The target is an HTH DtxR-type domain-containing protein from Candidatus Diapherotrites, or possibly one domain of it.

Target sequence: MMNIKKDFLNEELQCIIHEKSCENEEMYLKVIYVLEEDGVKPVCSSHIAKALNIALPSVVEMLAKMQKKGLIKYDGRKGVFFKPKGKQTAKKIVRNLRLFEVFFKNELKMKNGEKFACKFEHAVNPEVITALNKFLKNPTKCPHGKIIPK

The site is mostly helical, with several phenylalanines alongside glutamates and lysines. The binder is a 123-residue nanobody, numbered sequentially along its chain.

Starting binder: QVQLQESGGGLVQAGSSLRLACAATGSNFSTILMGWYRQAPGKQRGMVAIISSAGIARYADSVKGRFTISRDNAKNTVYLQMNSLKPEDTATYYCHAYALIRIGGGYVIRGYWGQGTQVTVSS

Backbone model:
Amino acid sequence: MMNIKKDFLNEELQCIIHEKSCENEEMYLKVIYVLEEDGVKPVCSSHIAKALNIALPSVVEMLAKMQKKGLIKYDGRKGVFFKPKGKQTAKKIVRNLRLFEVFFKNELKMKNGEKFACKFEHAVNPEVITALNKFLKNPTKCPHGKIIPK
Amino acid sequence: QVQLQESGGGLVQAGSSLRLACAATGSNFSTILMGWYRQAPGKQRGMVAIISSAGIARYADSVKGRFTISRDNAKNTVYLQMNSLKPEDTATYYCHAYALIRIGGGYVIRGYWGQGTQVTVSS
Repeated sequence: MMNIKKDFLNEELQCIIHEKSCENEEMYLKVIYVLEEDGVKPVCSSHIAKALNIALPSVVEMLAKMQKKGLIKYDGRKGVFFKPKGKQTAKKIVRNLRLFEVFFKNELKMKNGEKFACKFEHAVNPEVITALNKFLKNPTKCPHGKIIPK
Repeated sequence: QVQLQESGGGLVQAGSSLRLACAATGSNFSTILMGWYRQAPGKQRGMVAIISSAGIARYADSVKGRFTISRDNAKNTVYLQMNSLKPEDTATYYCHAYALIRIGGGYVIRGYWGQGTQVTVSS
């Protein structure tokens, strides 16, 4: 039985679910990372399918592609596990997400502004993200109280 | 899509001033963070100054007190006033912007780079 916390589904996952153009590898890395962080261990294809509201065969197909790229190890019986490359990539993506949550909420002071952060689609430019982190004065947690990965 | 166009580079003597401009053009967008980065031959591209749409700016230590970043939100244009230029300021200066792009009923965030403008400071 999948046991995803209410807060998790209401905040970051709901933003991800509504982003149709994010059916790519980046969206899967974000979802797997956040599910693991919230204690879903092991993450199974059914958890991902439910979180993304997409058909299970589509999830399985993408997980196979991600395994071929060396991002994850996927076993239909044992679940999904990050490989080192995949974990590092996911951390960078989640770092960007949570830095933008801080930017929208705290710097721009937009009502519900943090919900725009999940619209981030482009690859990380390390020098720009470093500048953003410095701009925000090195935040350690996002507005949802989750740790910003290093 | 958004395009960034830098202008204002050139060759100047040490101690002189230059003003760079970067205009963002396109449809259905707004810029939320803009800035200037520079790259000298053989070095990594590094931040010079960034400014948010709310007008809050940050600077690299090497340019504090000499450079001032500003923006005109109506024109989607960012400026870099560079005073007391030194030979070590010689670099290609790139504009970067994060923009919210309106698509259908939602948004995406995308980063954009300009093509760069050369600043050369002779002694």

All structures here are computed rather than measured, and so is the effect of every change. Each candidate is made from the best design so far and compared with it.

Binder Ser53 grazes target Leu108. In CDR3, Tyr107 rests on target Phe116, Ile109 lies against target Phe104, Phe116, Lys119 and Phe120, and Arg110 forms a salt bridge with target Glu121. Is S53I/Y107I/I109T/R110I a tighter or a looser binder?

Prediction: Looser. The candidate has no reliable placement on the target. Losing nonpolar surface and a charge pair could both matter, but their effects cannot be separated.

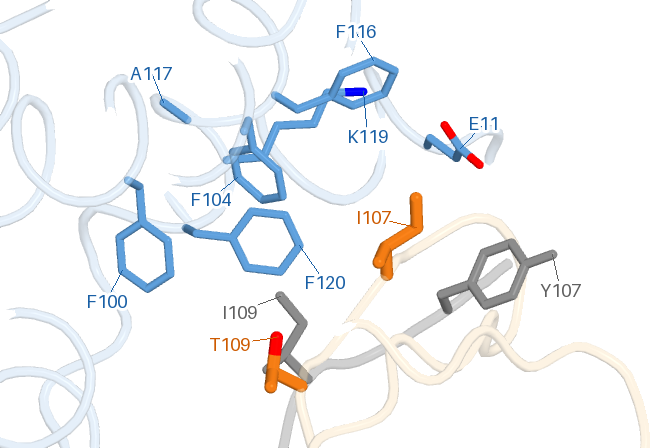
I109T and Y107I near target Phe104, Phe116 and Phe120, with old side chains gray, new ones orange and target residues blue. Throughout, dashed lines are the polar contacts of just the one model drawn; a bond that most other predictions lack is treated as absent in the text.

Besides pairing with target Glu121, binder Arg110 leans on target His122. How would binding shift with R110D alone?

Prediction: It would likely weaken. No dependable pose emerges. In this design, aspartate would replace a salt bridge with two neighboring negative charges, a plausible cost.

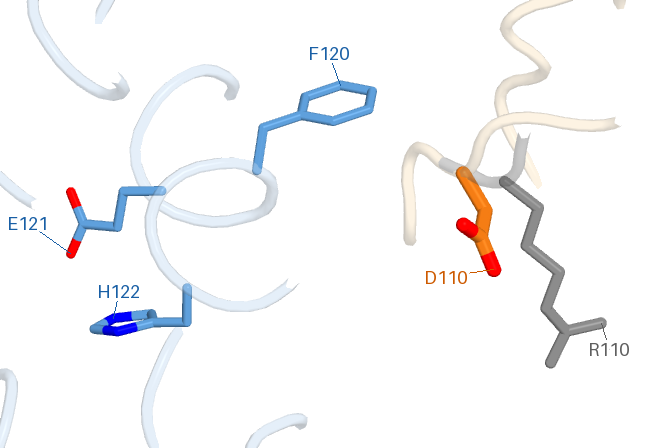
R110D beside target Phe120, Glu121 and His122.

Binder Ile32, in CDR1, touches target Phe103 and Phe104. In CDR2, Ser53 and Tyr59 only brush target Leu108 and Lys134, respectively, while binder Ile109 sits among the phenylalanines. Which direction does binding move with I32Y/S53Y/Y59T/I109W?

Prediction: Downward. The new contacts are uncertain. Three added aromatic side chains may crowd the interface, though none can be blamed individually.

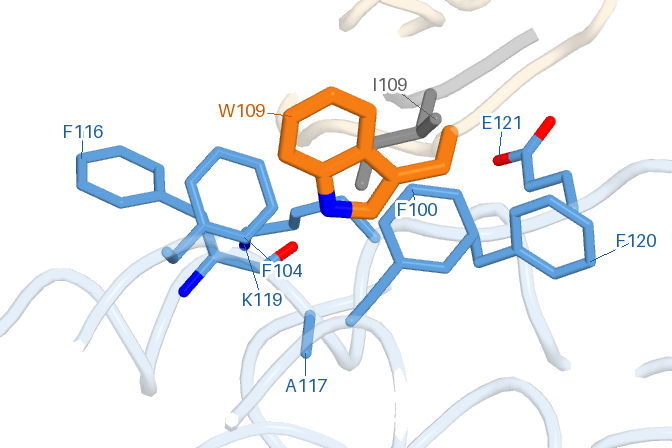
I109W laid onto the earlier pose, among target Phe104, Phe116 and Phe120.

Binder His96, in CDR3, rests against target Val128. Does H96Y make a tighter or a looser binder?

Prediction: Looser. Tyrosine may be too long for the space histidine occupies, although there is no trustworthy pose to confirm it.

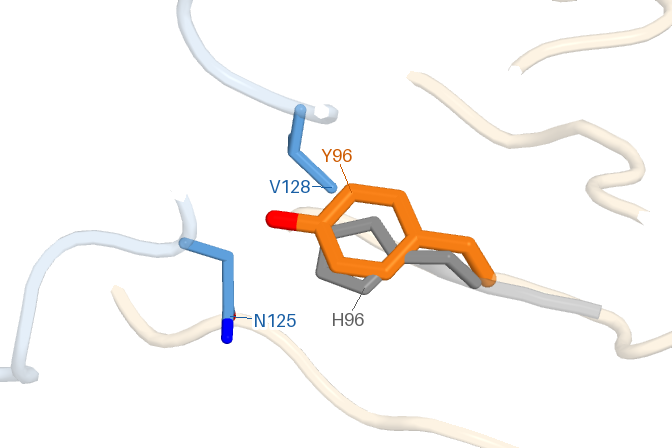
H96Y laid onto the earlier pose, near target Asn125 and Val128.

Binder Ser52 hydrogen-bonds to target Glu107 and, like its CDR2 neighbor Arg58, touches target Phe135. That arginine also lies near the like charge of target Lys137. In CDR3, Leu100 has no steady partner and Tyr107 meets target Phe116. How would binding shift with S52Y/R58T/L100F/Y107M?

Prediction: It would probably not shift. With no reliable pose, the contacts cannot explain this result. The starting binder remains the best design so far.

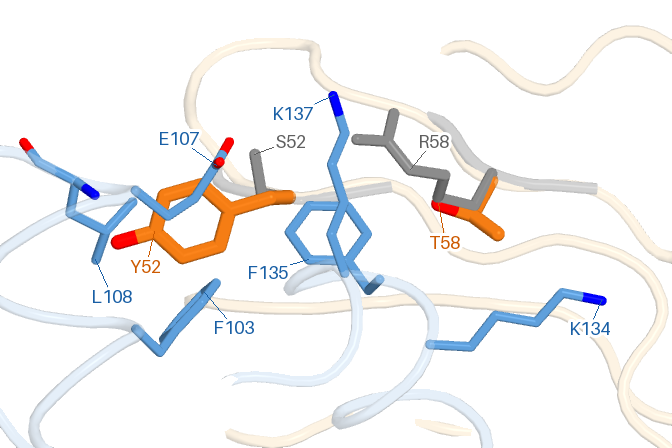
S52Y and R58T laid onto the earlier pose, near target Glu107, Phe135 and Lys137.

Binder Tyr98, in CDR3, presses against target Phe100, Phe120 and Val128. Which direction does binding move with Y98F?

Prediction: Downward. Only a hydroxyl is removed, yet the placement becomes uncertain. Tyr98 shows no hydrogen bond to the target, so its contacts leave the loss unexplained.

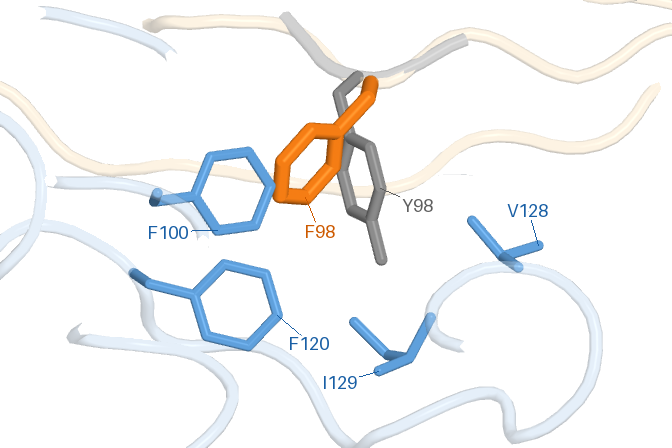
Y98F laid onto the earlier pose, among target Phe100, Phe120 and Val128.

Binder Ser52 bonds to target Glu107, and binder His96 meets target Val128. Further along CDR3, Leu100 lacks a steady contact and Val108 touches target Glu121. Is S52Y/H96Y/L100V/V108R tighter or looser?

Prediction: Looser. No settled pose shows whether the new arginine reaches the glutamate. H96Y, unfavorable by itself, may contribute to the loss.

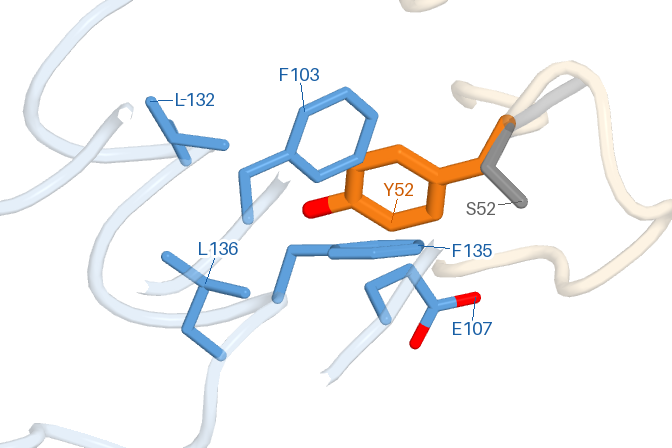
S52Y laid onto the earlier pose, near target Phe103, Glu107 and Phe135.

Binder Ile32 lies against the rings of target Phe103 and Phe104. How would binding shift if the binder took on I32L?

Prediction: It would likely weaken. The candidate cannot be placed with confidence. Leucine matches isoleucine in size but branches farther from the backbone, so shape may matter here.

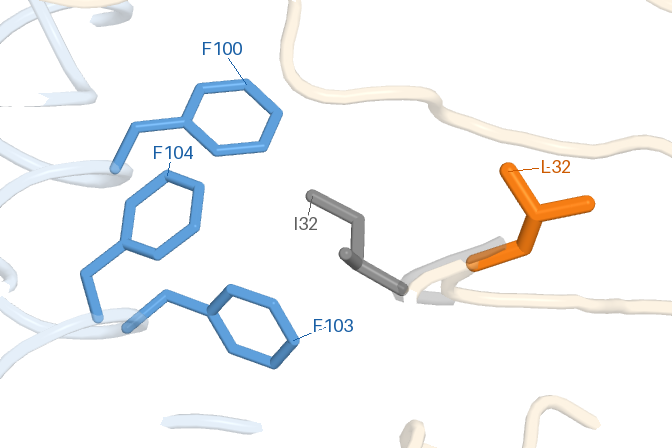
I32L laid onto the earlier pose, beside target Phe100, Phe103 and Phe104.

Binder Val108 sits against target Glu121. Which direction does binding move with V108D?

Prediction: Downward. The new contacts are unresolved, but repulsion between aspartate and that glutamate is a reasonable inference.

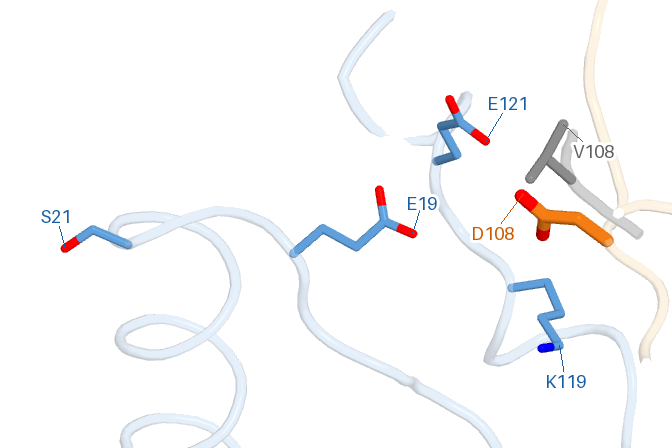
V108D near target Glu19, Lys119 and Glu121.

Binder Ile32 touches target Phe103 and Phe104, and Ala54, in CDR2, has no steady partner. In CDR3, Tyr98 meets target Phe100, Phe120 and Val128, while Gly111 skims target His122. Is I32P/A54P/Y98I/G111S tighter or looser?

Prediction: Much tighter. This becomes the best design so far, and all four changes carry forward. Binder Pro32 keeps both phenylalanine contacts, and Pro54 reaches target Leu108. Binder Ile98 retains only target Phe100, Ser111 lightly touches target His122 and Asn125, and binder Ile109 gains target Ala117. Proline offers nonpolar surface and restricts the backbone, which may help these loops fit, but no single change can take the credit.

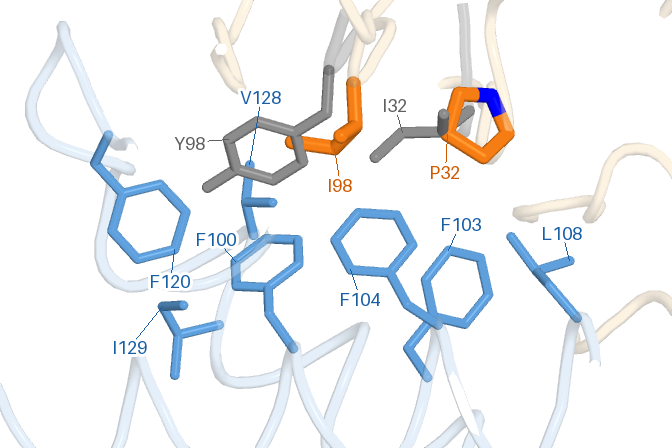
Y98I and I32P among target Phe100, Phe103, Phe104 and Phe120.

Binder Ile56, in CDR2, now touches just target Phe135. How would binding shift with I56V?

Prediction: It would probably not shift. Valine keeps that contact, and both it and binder Ser52 settle against target Glu107. Isoleucine's extra carbon seems dispensable, but the change is not kept.

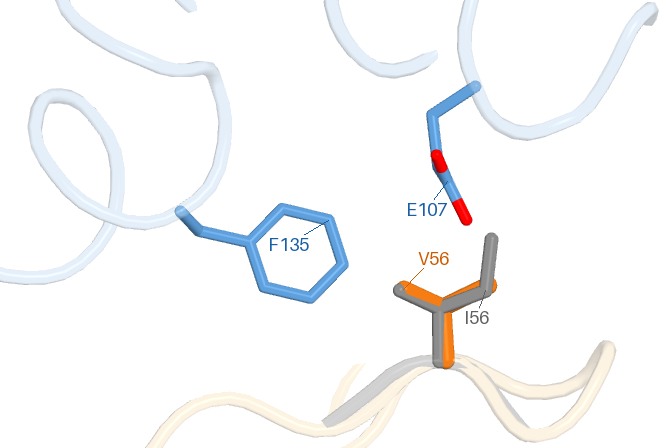
I56V beside target Glu107 and Phe135.

Binder His96 still rests on target Val128. Which direction does binding move with H96L?

Prediction: Sharply downward. No convincing pose remains, although leucine would seem a natural partner for valine. Since tyrosine also fares worse, histidine's particular shape or polarity may matter, perhaps in supporting CDR3.

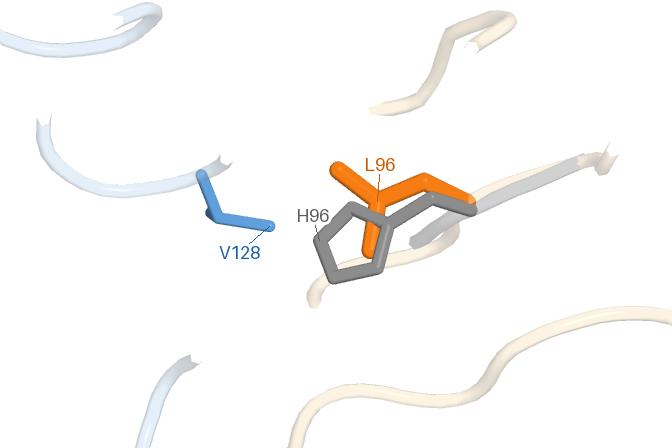
H96L laid onto the earlier pose, beside target Val128.

Binder Ile56 offers target Phe135 a purely nonpolar side chain. Is I56N tighter or looser than the best design so far?

Prediction: Tighter. The change is kept. Asn56 still touches target Phe135 and hydrogen-bonds to target Glu107, against which binder Ser52 also settles. Binder Pro32 loses target Phe104, binder Ile109 loses target Ala117, and binder Arg58 loses a hydrogen bond to the backbone of target Phe135. Valine reaches the same glutamate without benefit, which points to the amide's hydrogen bond as the likely gain.

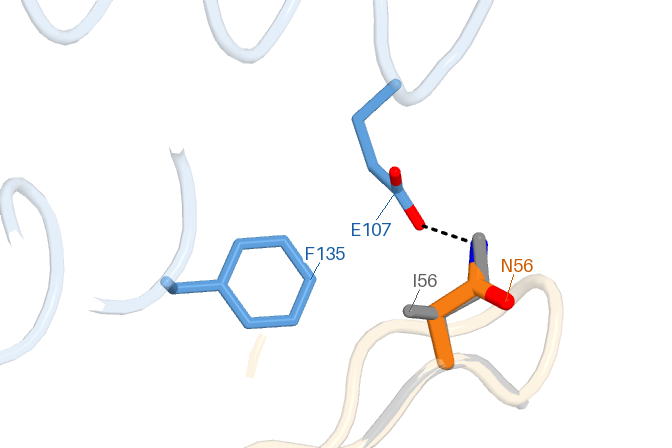
I56N near target Glu107 and Phe135, with the old binder laid onto the new pose.

Binder Pro32 now lies against target Phe103 and Leu108. How would binding shift with the reversal P32I?

Prediction: It would probably hold steady. Isoleucine keeps both contacts, though the pose moves. Binder Leu33 trades target Phe103 for Ala131 and Phe135, Arg58 of the binder regains its backbone bond, and framework Tyr37 leaves target Glu127 and Val128. Proline stays, but appears unnecessary at this position in this design.

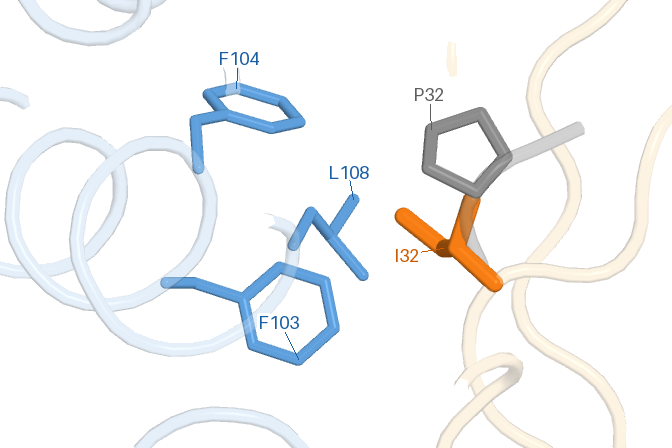
P32I beside target Phe103, Phe104 and Leu108.

In the best design so far, binder Arg110 has no steady contact with the target. Which direction does binding move with R110D here?

Prediction: Upward. The change is kept. Asp110 hydrogen-bonds to target Asn125, and the pose moves, with the same gains and losses at binder Leu33, Tyr37 and Arg58 as for P32I. Because that rearrangement brings no benefit there, the new bond is the likelier cause. The same change probably hurts the starting binder because there it breaks a salt bridge that this design no longer has.

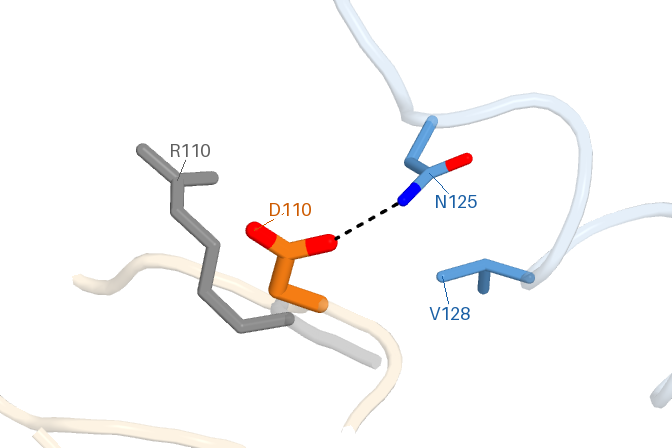
R110D near target Asn125 and Val128, with the old binder laid onto the new pose.

The best design overall carries I32P/A54P/I56N/Y98I/R110D/G111S. Its interface is modelled with confidence, and it is predicted to bind far better than the starting binder.

Final sequence: QVQLQESGGGLVQAGSSLRLACAATGSNFSTPLMGWYRQAPGKQRGMVAIISSPGNARYADSVKGRFTISRDNAKNTVYLQMNSLKPEDTATYYCHAIALIRIGGGYVIDSYWGQGTQVTVSS

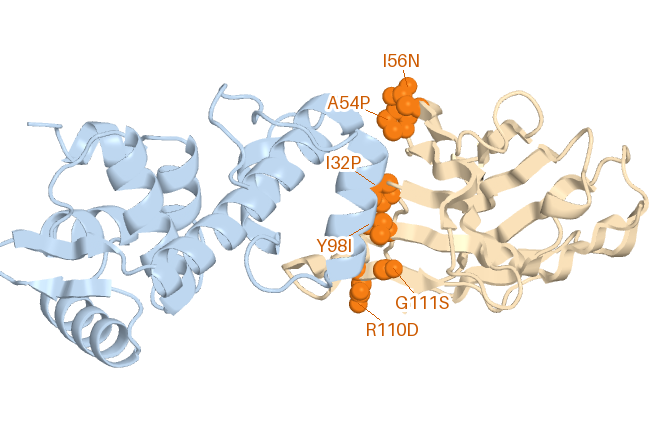
The final complex, with the target pale blue, the binder pale orange and side chains that differ from the start as orange spheres.

For this target, the predictions favor nonpolar cover over the helices. Binder position 32 suits proline or isoleucine against target Phe103 and Leu108, with binder Pro54 also touching that leucine. Binder Leu33 and Ile50 cover target Phe135, and binder Ile98 meets target Val128 and Ala131. In CDR3, Leu100, Tyr107 and Ile109 together cover target Phe100, Phe116 and Phe120.

They also favor well-placed hydrogen bonds around that surface. Binder Ser52 and Asn56 engage target Glu107, binder Asp110 reaches target Asn125, binder Ser111 and Trp113 meet target Glu127, and binder Arg58 holds the backbone of target Phe135.

The predictions argue for keeping binder His96 over tyrosine or leucine. In the starting pose, they disfavor leucine at binder position 32, phenylalanine at 98, and aspartate at 108 or 110, beside target Glu121. Such warnings can depend on the surroundings, so a rejected change deserves another look once its neighbors at the interface have changed.